Target, the UPF0342 protein ERIC2_c34560 from Paenibacillus: MNVHDKAHELARAIQESQEFREYKRCKEETDADPDTKRMLSDFRQRQFELQTKMFSGEEMNQEEADKIEKLYEVLNMNPAISRYFAAEQGFTVLMDDIQRITFGPVEELIRDSKAADEQ

Starting nanobody, numbered sequentially along the chain: EVQLVESGGGLVQPGGSLRLSCAASGFTSFFFSNIGWVRRAPGKGEELVAYILPVDGYTDYADSVKGRFTISADISKNTAYLQMNSLRVEDTAVYYCAKSENSLSPRLVHWGQGTLVTVSS

All structures and binding effects described here are computed, and none has been measured in the laboratory.

## Mutant 1: Phe31→Ile

Phe31→Ile, in the binder's CDR1, leaves predicted binding about unchanged. Phe31 rests against target Tyr23, whereas isoleucine finds no lasting partner. The neighbouring binder Phe32 picks up target Tyr23 and Glu88 while leaving Met95, which may compensate. The starting design remains the template.

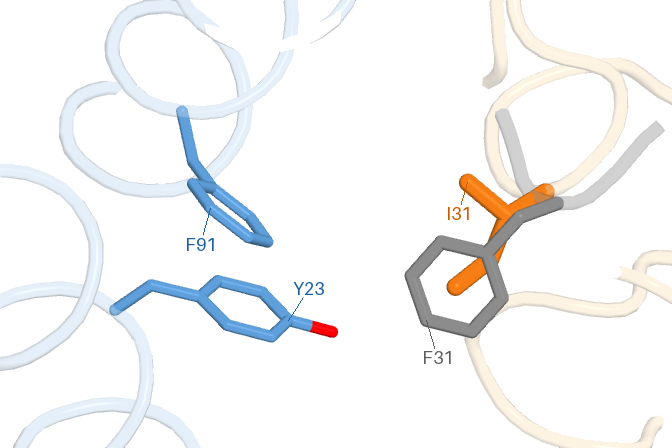
Phe31→Ile near target Tyr23 and Phe91, with the old side chain gray, the new one orange and target residues blue. Each close-up shows one of several predicted models, with close polar atoms joined by dashes; the text counts only contacts that most of the models share.

## Mutant 2: Arg107→Asn

The CDR3 replacement Arg107→Asn is predicted to be harmless but offers no gain, and is not kept. Arginine only grazes target Gln51, while the shorter amide hydrogen-bonds to it. Losses elsewhere, including the bond from the binder's Val55 backbone to target Tyr23, may cancel the benefit.

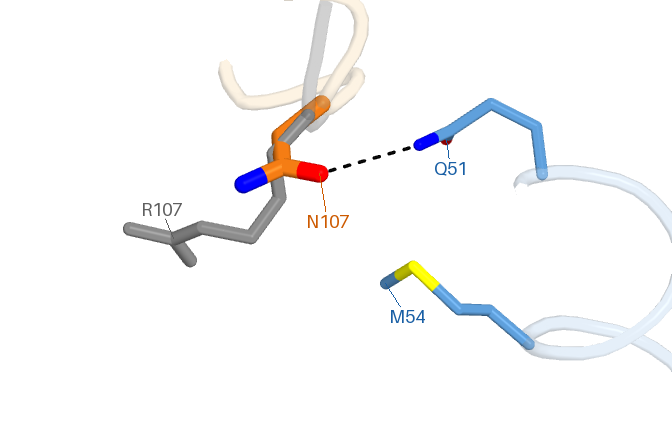
Arg107→Asn with target Gln51 and Met54.

## Mutant 3: Tyr51→Phe

Tyr51→Phe, in CDR2, comes out level with the template in the prediction and is not adopted. Either ring lies against target Phe48, suggesting that the tyrosine hydroxyl contributes little to this contact.

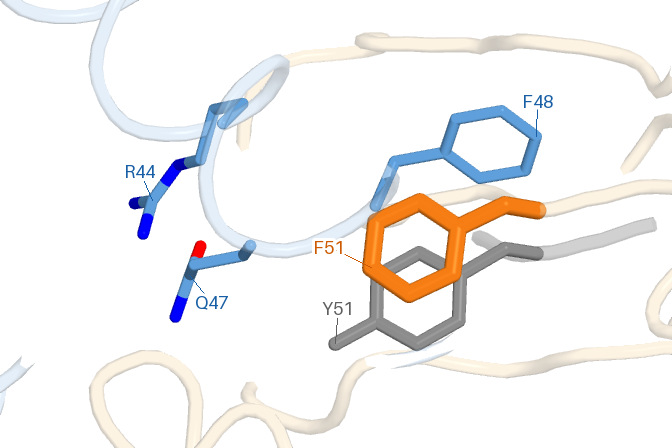
Tyr51→Phe beside target Arg44, Gln47 and Phe48.

## Mutant 4: Ser103→Arg

Ser103→Arg, in CDR3, is expected to reduce affinity. Serine hydrogen-bonds to target Glu88 through its hydroxyl and to target Arg44 through its backbone. The mutant cannot be placed reliably on the target. Arginine could in principle pair with Glu88, but its bulk and positive charge are plausibly unwelcome beside Arg44.

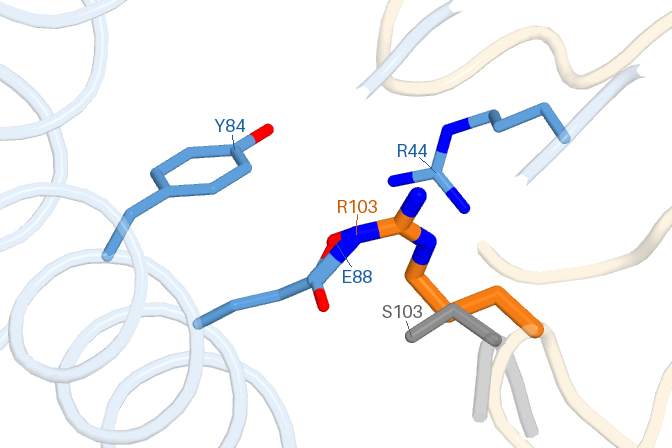
Ser103→Arg with target Arg44, Tyr84 and Glu88.

## Mutant 5: Tyr58→Ser

With Tyr58→Ser in CDR2, predicted binding is sharply reduced. Tyrosine lies across Arg44 and Gln45 on a target helix and hydrogen-bonds to the Gln45 backbone. No dependable bound arrangement emerges for serine, which retains a hydroxyl but probably lacks the reach and surface to replace the ring.

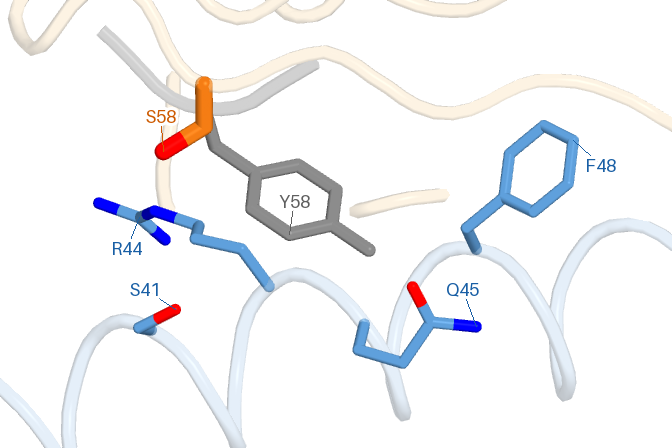
Tyr58→Ser near target Ser41, Arg44, Gln45 and Phe48.

## Mutant 6: Arg107→Ser

Arg107→Ser makes little difference to predicted binding, so the template keeps arginine. Both side chains merely brush target Gln51. Together with the asparagine variant, this suggests that the template needs neither length nor positive charge at this CDR3 position.

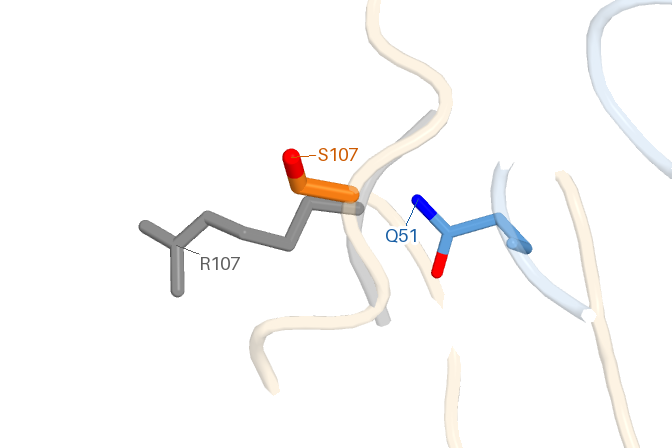
Arg107→Ser beside target Gln51.

## Mutant 7: Phe27→Trp

Phe27→Trp, in CDR1, is predicted to be neutral. Phenylalanine contacts target Gln99, Phe103 and Glu107, and its backbone hydrogen-bonds to Gln99. Tryptophan preserves all of these except the Glu107 contact, so the larger ring recruits no new partner.

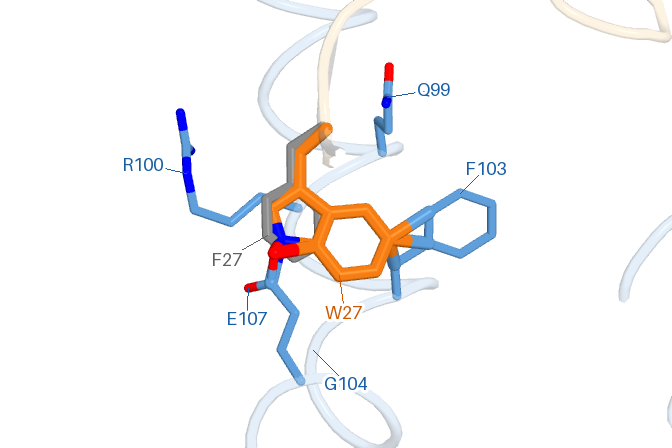
Phe27→Trp with target Gln99, Phe103 and Glu107.

## Mutant 8: Phe27→Leu

Expected affinity stays about the same with Phe27→Leu. Leucine still touches target Gln99 but gives up the backbone bond and the contacts with target Phe103 and Glu107. Those interactions therefore appear dispensable, although the template retains Phe27.

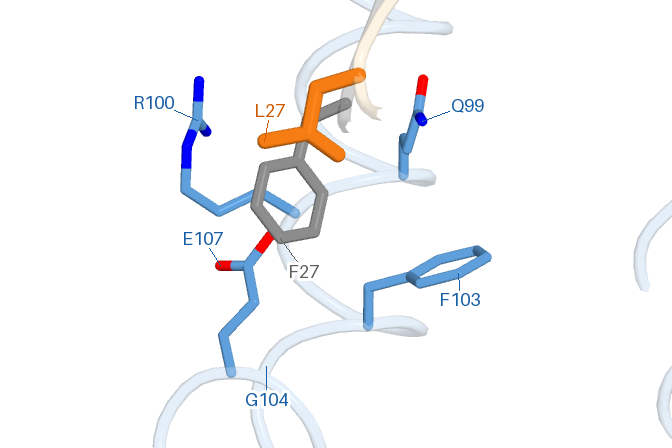
Phe27→Leu with target Gln99, Phe103 and Glu107.

## Mutant 9: Tyr58→Glu

Tyr58→Glu comes out far behind in the prediction. The ring that covers target Arg44 and Gln45 is removed, and the modelled complex becomes too uncertain to interpret. A possible charge pair with Arg44 seems a poor substitute for aromatic packing.

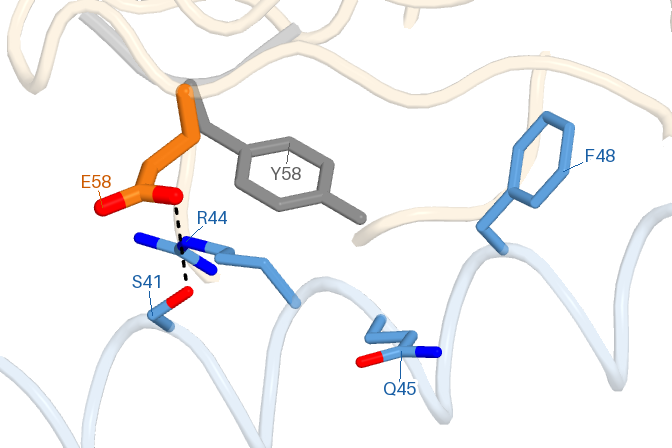
Tyr58→Glu near target Ser41, Arg44, Gln45 and Phe48.

## Mutant 10: Asp56→Glu

Asp56→Glu, in CDR2, is expected to enhance affinity. Aspartate forms a salt bridge with target Arg44. Glutamate, longer by a methylene, keeps the bridge, nestles against target Leu40, Arg44 and Tyr84, and hydrogen-bonds to Tyr84. The added reach apparently outweighs both its closeness to the like-charged target Glu88 and the loss of the bond between binder Val55 and target Tyr23. This mutant becomes the template.

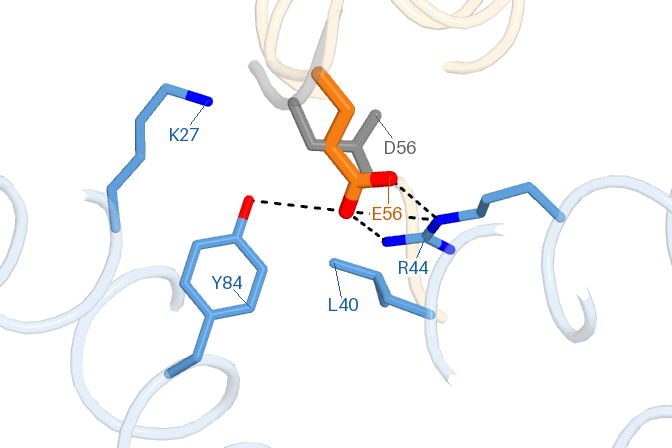
Asp56→Glu among target Lys27, Leu40, Arg44 and Tyr84.

## Mutant 11: Tyr51→Asn

Tyr51→Asn is predicted to be very harmful. Tyrosine sits against target Phe48, and with asparagine the binder has no well-defined placement. Since phenylalanine is tolerated here, the likely requirement is a broad nonpolar face, which a small amide cannot supply.

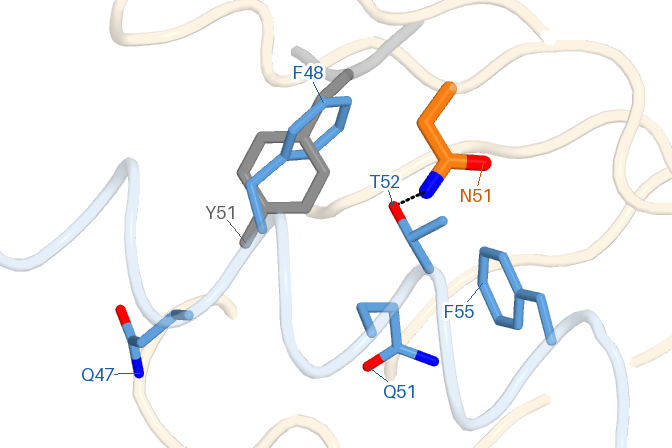
Tyr51→Asn with target Gln47, Phe48, Gln51 and Phe55.

## Mutant 12: Tyr58→Glu

On the template carrying Glu56, Tyr58→Glu again greatly reduces predicted binding. As before, no trustworthy complex results. The added contacts at binder position 56 do not seem to relieve the need for a ring over target Arg44 and Gln45.

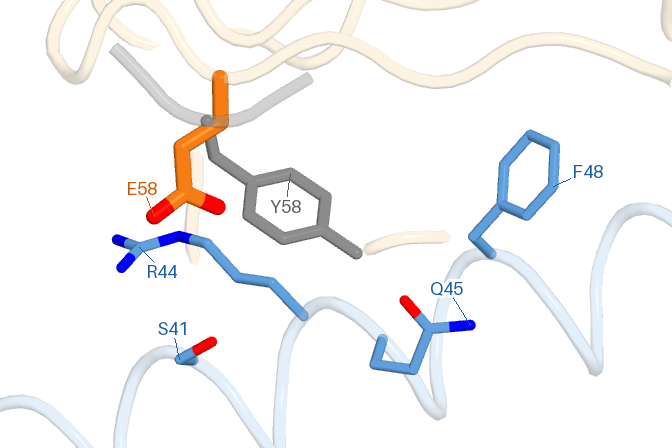
Tyr58→Glu beside target Ser41, Arg44, Gln45 and Phe48.

## Mutant 13: Pro106→His

Pro106→His, in CDR3, comes out ahead in the prediction. Proline contacts target Gln47 and makes a backbone hydrogen bond to target Gln51. Histidine loses that bond but lies against both Gln47 and target Leu50. The backbones of binder Ser103 and Leu104 now bond to Gln47, and binder Leu108 meets Gln51, perhaps because removing proline's constraint lets the loop settle along the helix. Some CDR2 contacts lapse, including the bond from Tyr58 to target Gln45. His106 joins Glu56 in the template.

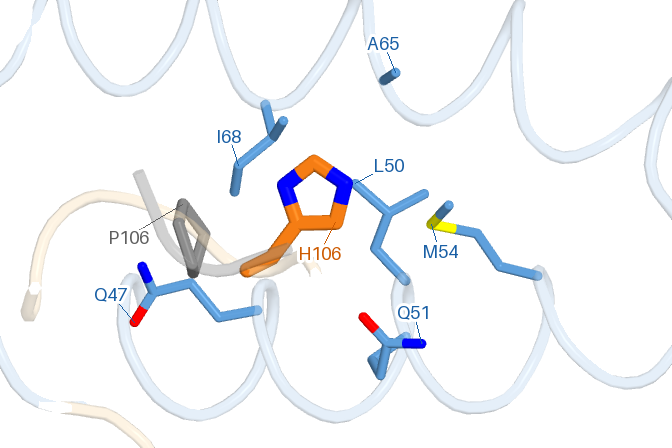
Pro106→His near target Gln47, Leu50, Gln51 and Ile68.

## Mutant 14: His106→Thr

Predicted binding is essentially unchanged by His106→Thr, and histidine stays. Threonine holds the contact with target Gln47 but not the one with Leu50. Neither the imidazole ring nor its reach to Leu50 therefore seems essential.

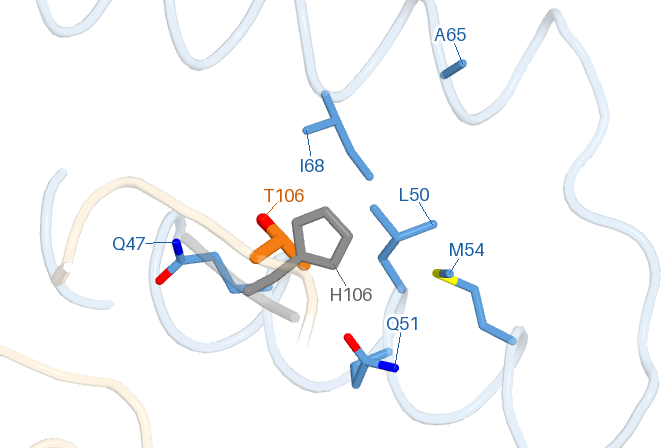
His106→Thr near target Gln47, Leu50, Gln51 and Ile68.

## Mutant 15: Tyr58→Ser

Tyr58→Ser, now made alongside Glu56 and His106, is expected to reduce affinity severely. The mutant again lacks a reliable binding geometry. In this template tyrosine covers target Arg44 and Gln45 without the hydrogen bond, which points to the ring's packing as its main contribution.

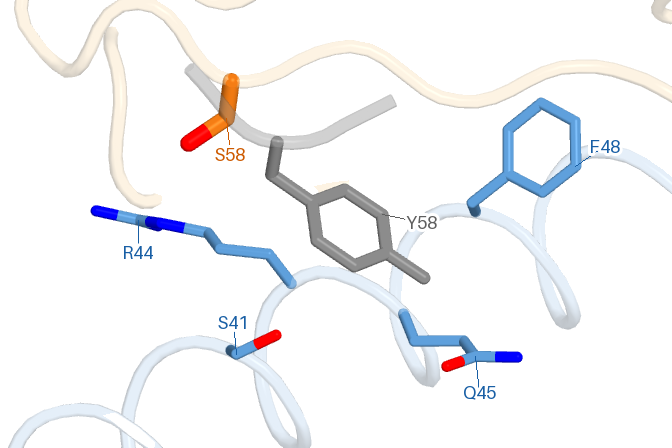
Tyr58→Ser with target Ser41, Arg44, Gln45 and Phe48.

## Mutant 16: His106→Asn

His106→Asn falls behind the template in the prediction. Asparagine keeps contact with target Leu50, trades packing against target Gln47 for a hydrogen bond, and adds a backbone bond to target Gln51. The backbone of binder Ser105 also bonds to Gln47. These apparent gains do not explain the outcome.

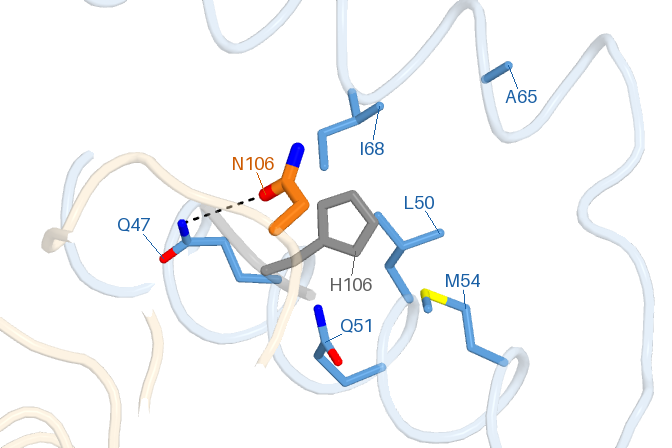
His106→Asn near target Gln47, Leu50, Gln51 and Ile68.

## Mutant 17: Ser103→Gln

Ser103→Gln is predicted to be strongly harmful. In the template, serine ties CDR3 to target Arg44 and Gln47 through its backbone and to Glu88 through its hydroxyl. Glutamine abandons all of these for a bond to target Thr92, and binder Phe32 leaves target Tyr23 and Glu88. As with arginine, the side chain is probably too long for the site.

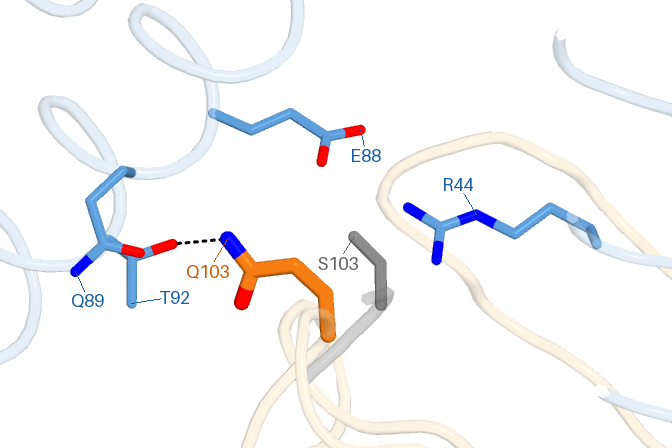
Ser103→Gln with target Arg44, Glu88, Gln89 and Thr92.

## Mutant 18: Ser105→Phe

Predicted binding is much reduced by Ser105→Phe in CDR3. Serine makes only glancing contact with target Gln47, and phenylalanine gains no stable partner. The binder shifts on the target, and its Thr28 loses target Met95 and Asp96. The bulky ring may be incompatible with the way the loop sits in the template.

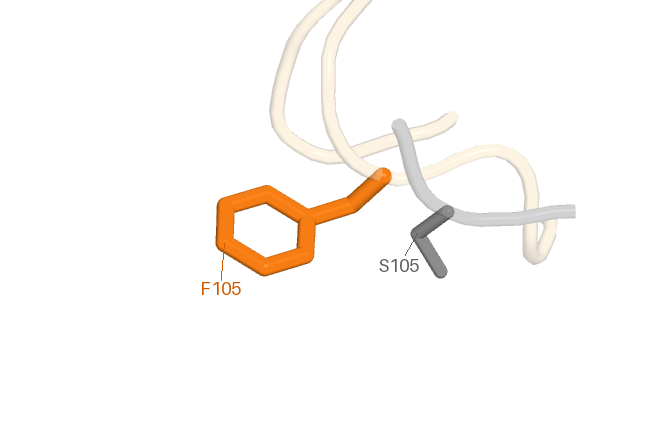
Ser105→Phe, with the previous binder superimposed on the new pose.

## Mutant 19: Val55→Ser

Val55→Ser, in CDR2, improves predicted binding and is carried forward. Both residues hydrogen-bond to target Lys27 through the backbone, so the benefit may be indirect. Binder Phe27 gains contact with target Phe91, binder Phe31 meets target Tyr23, and binder Tyr58 recovers its bond to the target Gln45 backbone. A smaller, polar side chain may let CDR1 and CDR2 seat more closely.

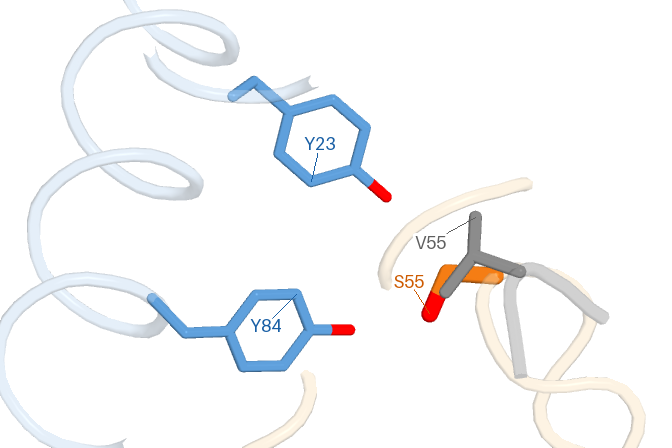
Val55→Ser near target Tyr23 and Tyr84.

## Final design and target preferences

The best design combines Val55→Ser + Asp56→Glu + Pro106→His. It comes out far ahead of the starting nanobody in the prediction, and its interface is modelled with confidence.

Final sequence: EVQLVESGGGLVQPGGSLRLSCAASGFTSFFFSNIGWVRRAPGKGEELVAYILPSEGYTDYADSVKGRFTISADISKNTAYLQMNSLRVEDTAVYYCAKSENSLSHRLVHWGQGTLVTVSS

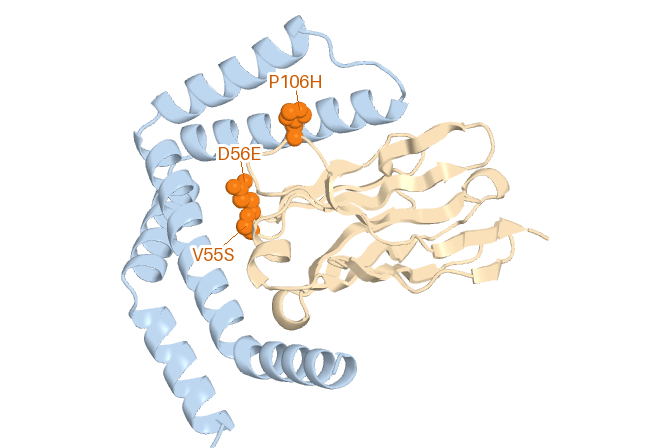
The final complex, with the target pale blue, the binder pale orange and side chains that differ from the start as orange spheres.

The predictions favor a binder that lays aromatic rings along the target helix bearing Arg44, Gln45 and Phe48: tyrosine at binder position 58, and tyrosine or phenylalanine at 51. Nearby, they prefer serine to valine at 55, and glutamate at 56, long enough to engage both target Arg44 and Tyr84. Binder Val38, Glu46, Leu48, Leu108 and Trp111 surround target Phe55, while binder Thr28 and Phe32 contact the target helix spanning Glu88 to Asp96, although no mutant tests these positions.

In CDR3, the predictions favor small serines at 103 and 105, with the loop backbone bonded to target Gln47 and the Ser103 hydroxyl to target Glu88. Binder position 106 does best with histidine or threonine, ahead of proline or asparagine. Positions 27, 31 and 107 tolerate the replacements tried, with no predicted gain. The changes to avoid are small polar or acidic residues in place of the ring at 58, asparagine at 51, and long or bulky side chains at 103 and 105.